A binder at this site faces a problem of mixed chemistry: it must cover exposed leucine, proline and tryptophan side chains while accommodating the positively charged lysines and arginine beside them. The target is an N-acetylmuramoyl-L-alanine amidase from Azospirillaceae, or possibly one domain of it.

Target sequence: MLLDGEGWAVDPKVTKQPYFNLRQGEMTAINGIVVHQTASPTLQSTLNSYQSANPNGAHFLIDKDGTLYQTASIRWLLWHVGKLRSRCLVRKVCTPKELKALNPGTWNPSGVHKIESRKKFPDRFPMNADSIGIEIVGNVIDESKDAVFETVTVAQNRSLQWLVAELCRLLSIPAAEIYRHPEISYKKPHEAETAQW

Starting minibinder, 79 residues: QPPFSDEEFQRFYAALIAQLRAEGASPETIAEVQANLDEAGADVREMERQGTNEADIALNDLRDLFEQYRDSVLAELRQ

Co-folded model of the target and the binder:
Amino acid sequence: MLLDGEGWAVDPKVTKQPYFNLRQGEMTAINGIVVHQTASPTLQSTLNSYQSANPNGAHFLIDKDGTLYQTASIRWLLWHVGKLRSRCLVRKVCTPKELKALNPGTWNPSGVHKIESRKKFPDRFPMNADSIGIEIVGNVIDESKDAVFETVTVAQNRSLQWLVAELCRLLSIPAAEIYRHPEISYKKPHEAETAQW
Amino acid sequence: QPPFSDEEFQRFYAALIAQLRAEGASPETIAEVQANLDEAGADVREMERQGTNEADIALNDLRDLFEQYRDSVLAELRQ
């Protein structure tokens, strides 16, 4: 795989299918990769959502048969991560000063995200402004509070493994900075659980 | 597993204060810890009332915060 000067993949394995409404700003650094599942039954359902005025979405999309699409240039910030969890808290490495900063006032996802979004990487997890999103087509199959997702297919995991390896090589992204969406944000705990890279 | 609750928080609060007193913490230390826990208690009750998946994840993160806070306070006391 090559990356062109405009942030598009050049490879027979990657279908370029741009949705310009996904662009929400410029991305000047790429510090991580976030792996999602769509919670939609089909690829087309997800692509239809990208036609709205300011959609949430990811740079790459992997259909159930493993067909890989690039829907936005990696030059652009997209809305895919959501509200950040505290990195030091999740890793159990907060200093006393960090613990005090997290304690006061308005402990809730929005309040924590406000604190985290003002930090510099790597004191926080990667966020919309500095991460690539990869969406795997896969619906919720159990409506329970924790939600169960469709198992990621063998074909999807092959495409994901290849794509992650190529992006990490080309962009010098550490393997430790690739996350399932719920690891870094307040999302359903089983999203992307069966994804492998 | 159920999310962190106000009931679990109240038990955590009482146990931490009792432990600080038993280990000879100063009145100033106890008052500071009580003020911090009182401030957080409103957030626990509000998120428990909301009952969303987002709030439940935040409640579990808050349980982890309280445990790390306790360990930090006790470690400082035992120096």

All structures and binding outcomes here come from computation, and none has been measured. Each mutant is compared with the parent sequence, meaning the best design up to that point.

## Positions 56 and 58

What happens with tryptophan in place of Asp56 and methionine in place of Ala58, both in the binder's third helix? The pair is computed to be strongly unfavorable. In the parent sequence, Asp56 forms a salt bridge with target Lys145, and Ala58 rests against target Pro109 and Tyr186. The mutant cannot be placed reliably on the target. Lost charge pairing or crowding could be responsible.

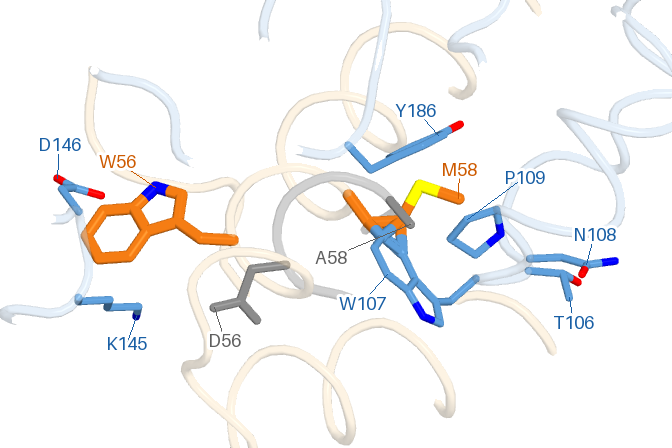
Tryptophan in place of Asp56 and methionine in place of Ala58 near target Pro109, Lys145 and Tyr186, with old side chains gray, new ones orange and target residues blue. Here and below, any dashes link polar atoms that lie close in one sampled model; some don't hold up in repeat predictions, and the text doesn't count them.

## Position 54

How does tyrosine in place of Glu54, on the same helix, fare? It is computed to be unfavorable. Tyrosine keeps the glutamate's contacts with target Pro109 and Tyr186 but gives up its salt bridge to target Lys83, a loss the ring apparently does not repay.

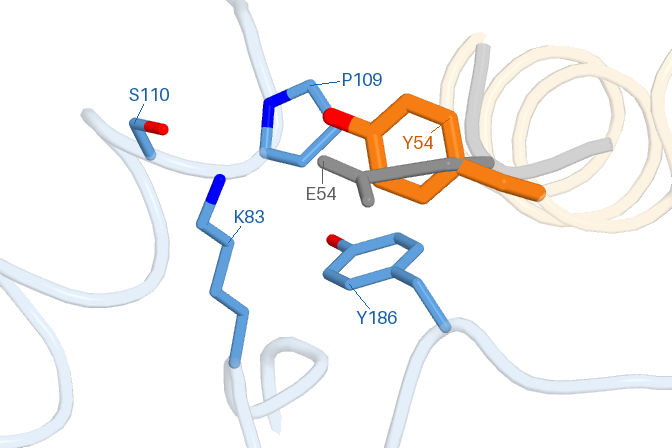
Tyrosine in place of Glu54, with target Lys83, Pro109 and Tyr186.

## Position 72

What about glutamate in place of Ser72, farther along helix 3? This mutant is computed to be highly unfavorable. The serine only grazes target Pro96 and Leu99, yet with glutamate no dependable complex emerges. A longer, charged side chain may be hard to accommodate beside these nonpolar residues.

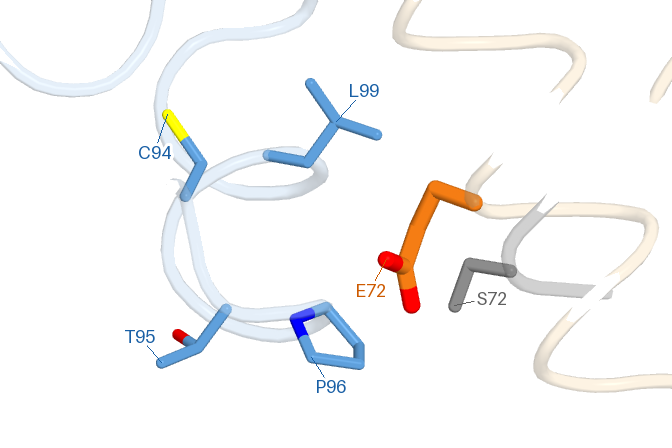
Glutamate in place of Ser72, beside target Pro96 and Leu99.

## Positions 56 and 58 with arginine

What follows from arginine in place of both Asp56 and Ala58? The combination is computed to be strongly unfavorable, and its position on the target is uncertain. Arg56 would put a positive charge where aspartate pairs with target Lys145, while Arg58 would add bulk against target Pro109 and Tyr186. Either could account for the result.

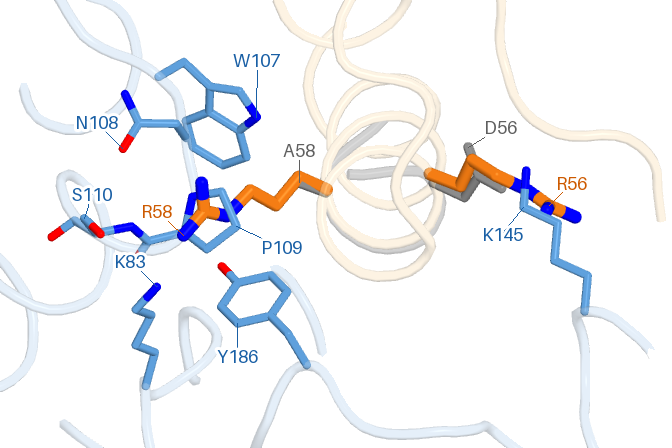
Arginine in place of Asp56 and Ala58, overlaid on the parent's pose near target Pro109, Lys145 and Tyr186.

## Position 36

How does helix 2 respond to phenylalanine in place of Asn36? The replacement is computed to be favorable and enters the parent sequence. Asparagine only brushes target Asn103, and phenylalanine makes no persistent target contact in this mutant, so the contacts do not explain the gain.

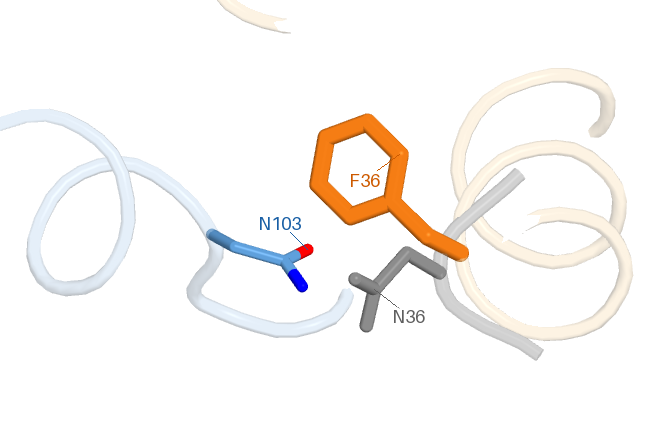
Phenylalanine in place of Asn36, near target Asn103.

## Positions 39 and 64

What comes of glycine in place of Glu39 in helix 2, with asparagine in place of Asp64 in helix 3? Together they are computed to be favorable, and both are carried forward. Position 39 loses its faint contact with target Asn103 and Gly105. Position 64 trades a salt bridge to target Lys92 and packing against target Leu89 for a hydrogen bond to the Leu89 backbone. Binder Gln68 also gains packing and a backbone hydrogen bond at target Cys94. Neither replacement can be credited alone.

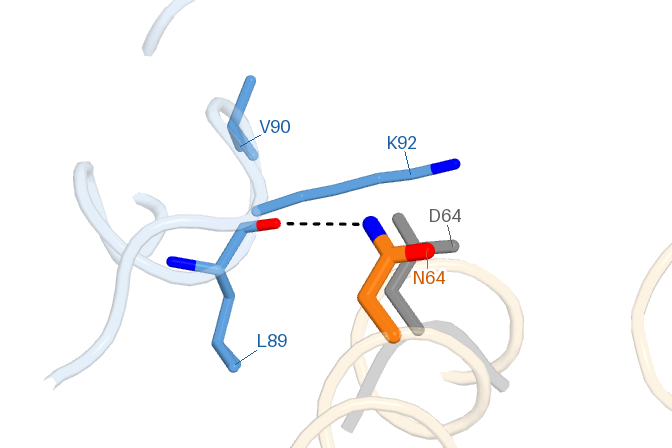
Asparagine in place of Asp64, with target Leu89 and Lys92.

## Positions 53 and 65

What if helix 3 carries glutamine in place of Asn53 and valine in place of Leu65? The result is computed to be very unfavorable. Asn53 lies against target Lys145 and hydrogen-bonds to its backbone, whereas glutamine shifts to target Lys188. Valine retains target Leu89 and Trp107 but no longer reaches Leu99, and binder Asn64 loses its hydrogen bond. The helix may be loosened at two points.

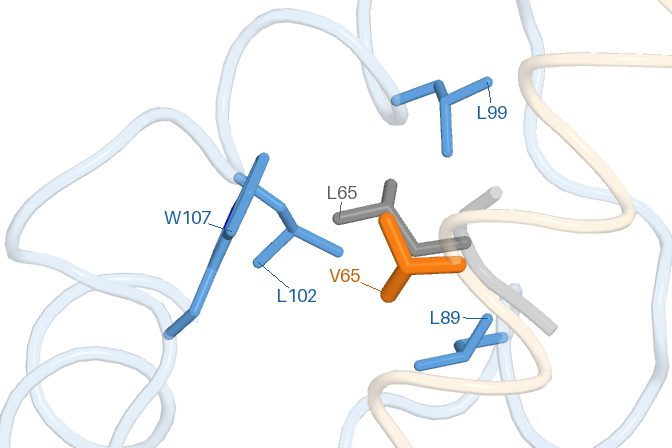
Valine in place of Leu65, among target Leu89, Leu99, Leu102 and Trp107.

## Position 47

What is the effect of glutamate in place of Met47, in helix 2? It is computed to be unfavorable. Methionine lies against target Trp107, while glutamate only skims that residue, Asn108 and Pro109. A carboxylate, which prefers water, is probably a poorer partner for the indole ring.

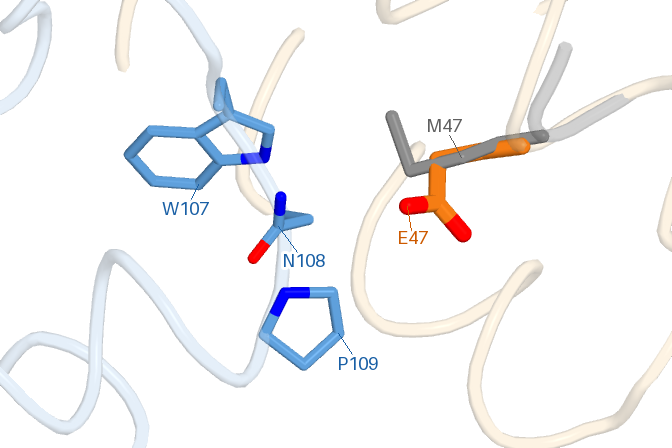
Glutamate in place of Met47, near target Trp107, Asn108 and Pro109.

## Position 68

How does tyrosine in place of Gln68, in helix 3, compare? It is computed to be unfavorable by a wide margin. Glutamine hydrogen-bonds to the backbone of target Leu89, Val93 and Cys94. Tyrosine bonds to the target Lys92 backbone instead, keeping contact with Lys92 and Leu99 but leaving Cys94. The ring may fit this stretch poorly, despite new contacts from binder Phe36 and Ala40 to target Trp107.

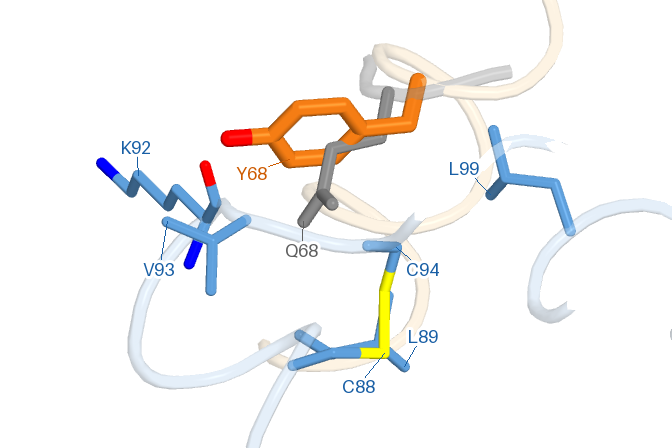
Tyrosine in place of Gln68, with target Leu89, Lys92, Val93, Cys94 and Leu99.

## Positions 62 and 68

Suppose phenylalanine in place of Leu62 accompanies tyrosine in place of Gln68: what then? This pair is computed to be strongly unfavorable, with no trustworthy bound arrangement. Leu62 normally sits against target Trp107, where a larger ring might crowd. However, Tyr68 alone already disrupts the glutamine's hydrogen bonds and carries a large penalty, so the share due to Phe62 is unknown.

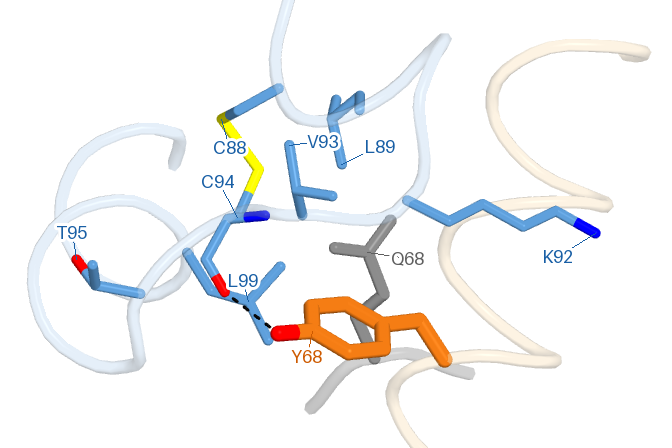
Tyrosine in place of Gln68 in the double mutant, near target Leu89, Lys92 and Cys94.

## Positions 43 and 68

What results from glutamate in place of Asp43 in helix 2, with phenylalanine in place of Gln68? The mutant is computed to be highly unfavorable and has no well-defined placement. Asp43 contacts target Thr106 and Trp107 and hydrogen-bonds to the Trp107 backbone, a geometry that a longer side chain could disturb. Phe68 brings bulk like that of tyrosine, which may be enough by itself.

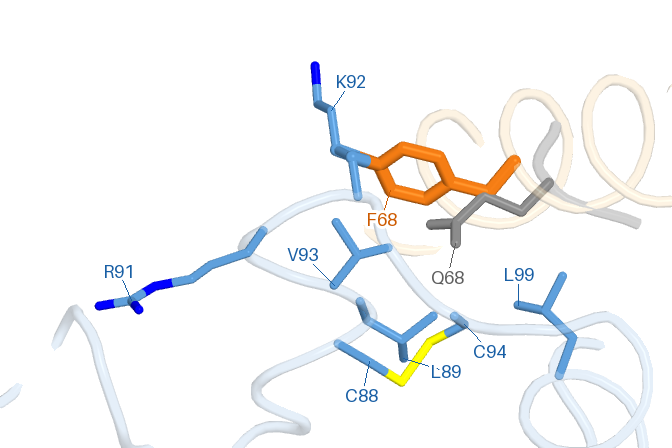
Phenylalanine in place of Gln68, beside target Leu89, Lys92, Cys94 and Leu99.

## Positions 43 and 64

How do alanine in place of Asp43 and aspartate in place of Asn64 fare? They are computed to be favorable, and this mutant becomes the parent sequence. Alanine stays against target Trp107 but loses the hydrogen bond and the Thr106 contact. Asp64, the starting residue, recovers its salt bridge to target Lys92 and gives up the bond to Leu89.

Elsewhere, binder Phe36 and Ala40 settle against target Pro104, and binder Met47 reaches target Asn108. Binder Glu54 and Gln68 lose their links to target Lys83 and Cys94, respectively. Closer packing of helix 2 may outweigh those losses, though the two replacements are not separated.

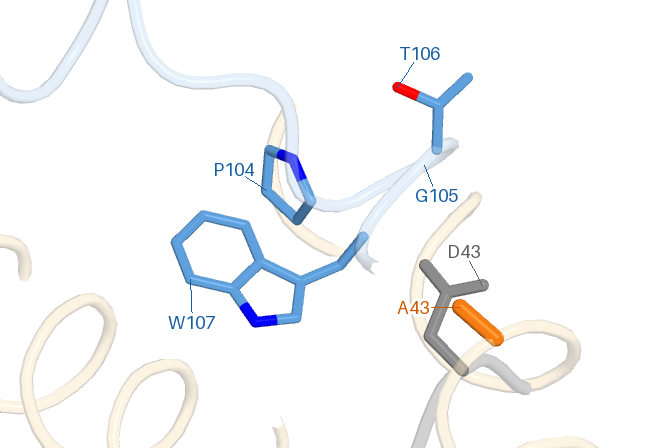
Alanine in place of Asp43, with target Pro104, Thr106 and Trp107.

## Position 65

What does isoleucine in place of Leu65 do? It is computed to be strongly unfavorable. Leucine touches target Leu89, Leu99, Leu102, Pro104 and Trp107, while its isomer misses Leu99 and Pro104. Binder Ala43 also leaves target Trp107, although binder Glu54 and Asp61 gain contacts. Like valine, isoleucine branches close to the backbone, which suggests that shape matters here as well as hydrophobicity.

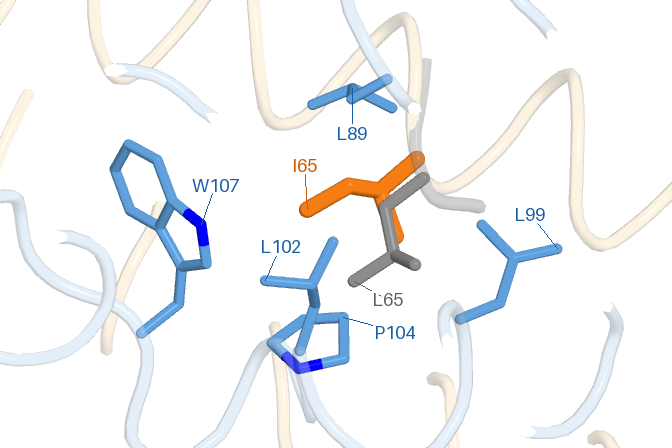
Isoleucine in place of Leu65, among target Leu89, Leu99, Leu102, Pro104 and Trp107.

## Position 68 with leucine

And leucine in place of Gln68? The change is computed to be roughly neutral, so the parent sequence stands. Leucine keeps the packing against target Lys92 and Leu99 without the hydrogen bond to the Leu89 backbone. That bond seems dispensable in this parent, hinting that the aromatic replacements suffer at least partly from size or shape.

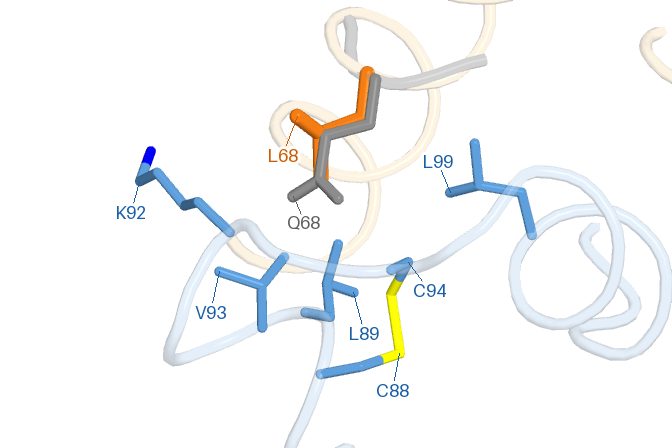
Leucine in place of Gln68, near target Leu89, Lys92 and Leu99.

## Positions 36 and 61

What happens with tyrosine in place of Phe36 and, in helix 3, phenylalanine in place of Asp61? The pair is computed to be very unfavorable. Phe36 by now rests on target Leu99, Lys100 and Pro104, whereas tyrosine moves to target Trp107 and hydrogen-bonds to the Leu102 backbone. Phe61 exchanges a salt bridge with target Arg85 for contact with target Leu89 and Val112. Binder Ala40, Met47 and Ile57 each lose a packing partner, and the new contacts apparently do not compensate.

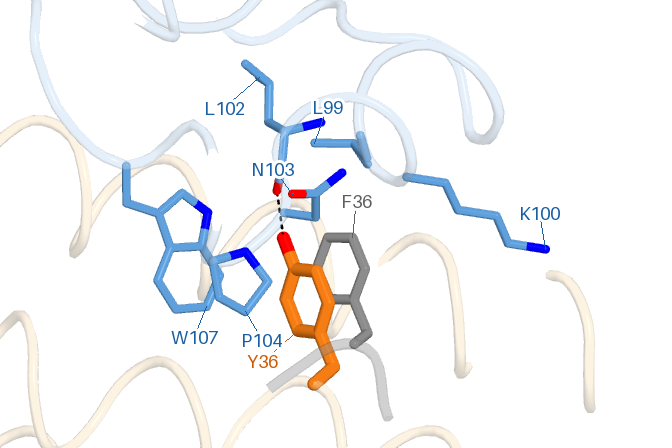
Tyrosine in place of Phe36, with target Leu99, Lys100, Leu102, Pro104 and Trp107.

## What the predictions favor

The best design has phenylalanine in place of Asn36, glycine in place of Glu39 and alanine in place of Asp43. It is computed to be far more favorable than the start, and its interface is predicted with confidence.

Final sequence: QPPFSDEEFQRFYAALIAQLRAEGASPETIAEVQAFLDGAGAAVREMERQGTNEADIALNDLRDLFEQYRDSVLAELRQ

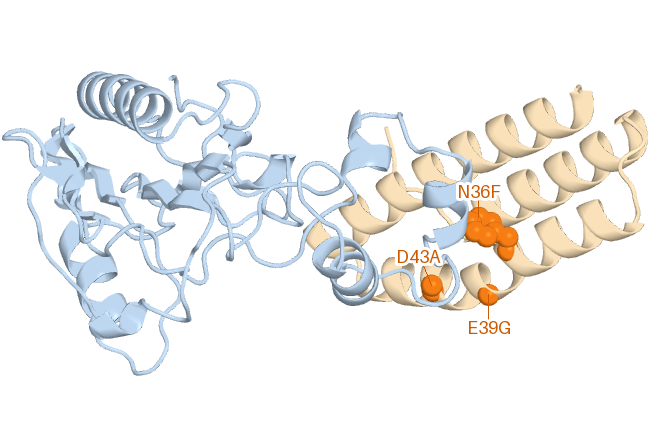
The final complex, with the target pale blue, the binder pale orange and side chains that differ from the start as orange spheres.

The predictions favor a nonpolar binder face over the target's leucines, Pro104 and Trp107. Leucine at binder position 65 is central, supported by Leu62 and Phe66 and, from helix 2, by Phe36, Met47 and the small Ala40 and Ala43. Binder Ile57 and Ala58 extend the packing to target Tyr186. Around this face, binder aspartates 56, 61 and 64 pair with target Lys145, Arg85 and Lys92, respectively, and binder Asn53 bonds to the Lys145 backbone. Glutamate is preferred to tyrosine at binder position 54, while position 68 accepts glutamine or leucine.

In the binder, the predictions argue against branching near the backbone at 65, aromatic rings at 68 and glutamate at 47 or 72. They also disfavor bulk at 58 and giving up the acids at 56 or 61, although that evidence comes only from paired replacements.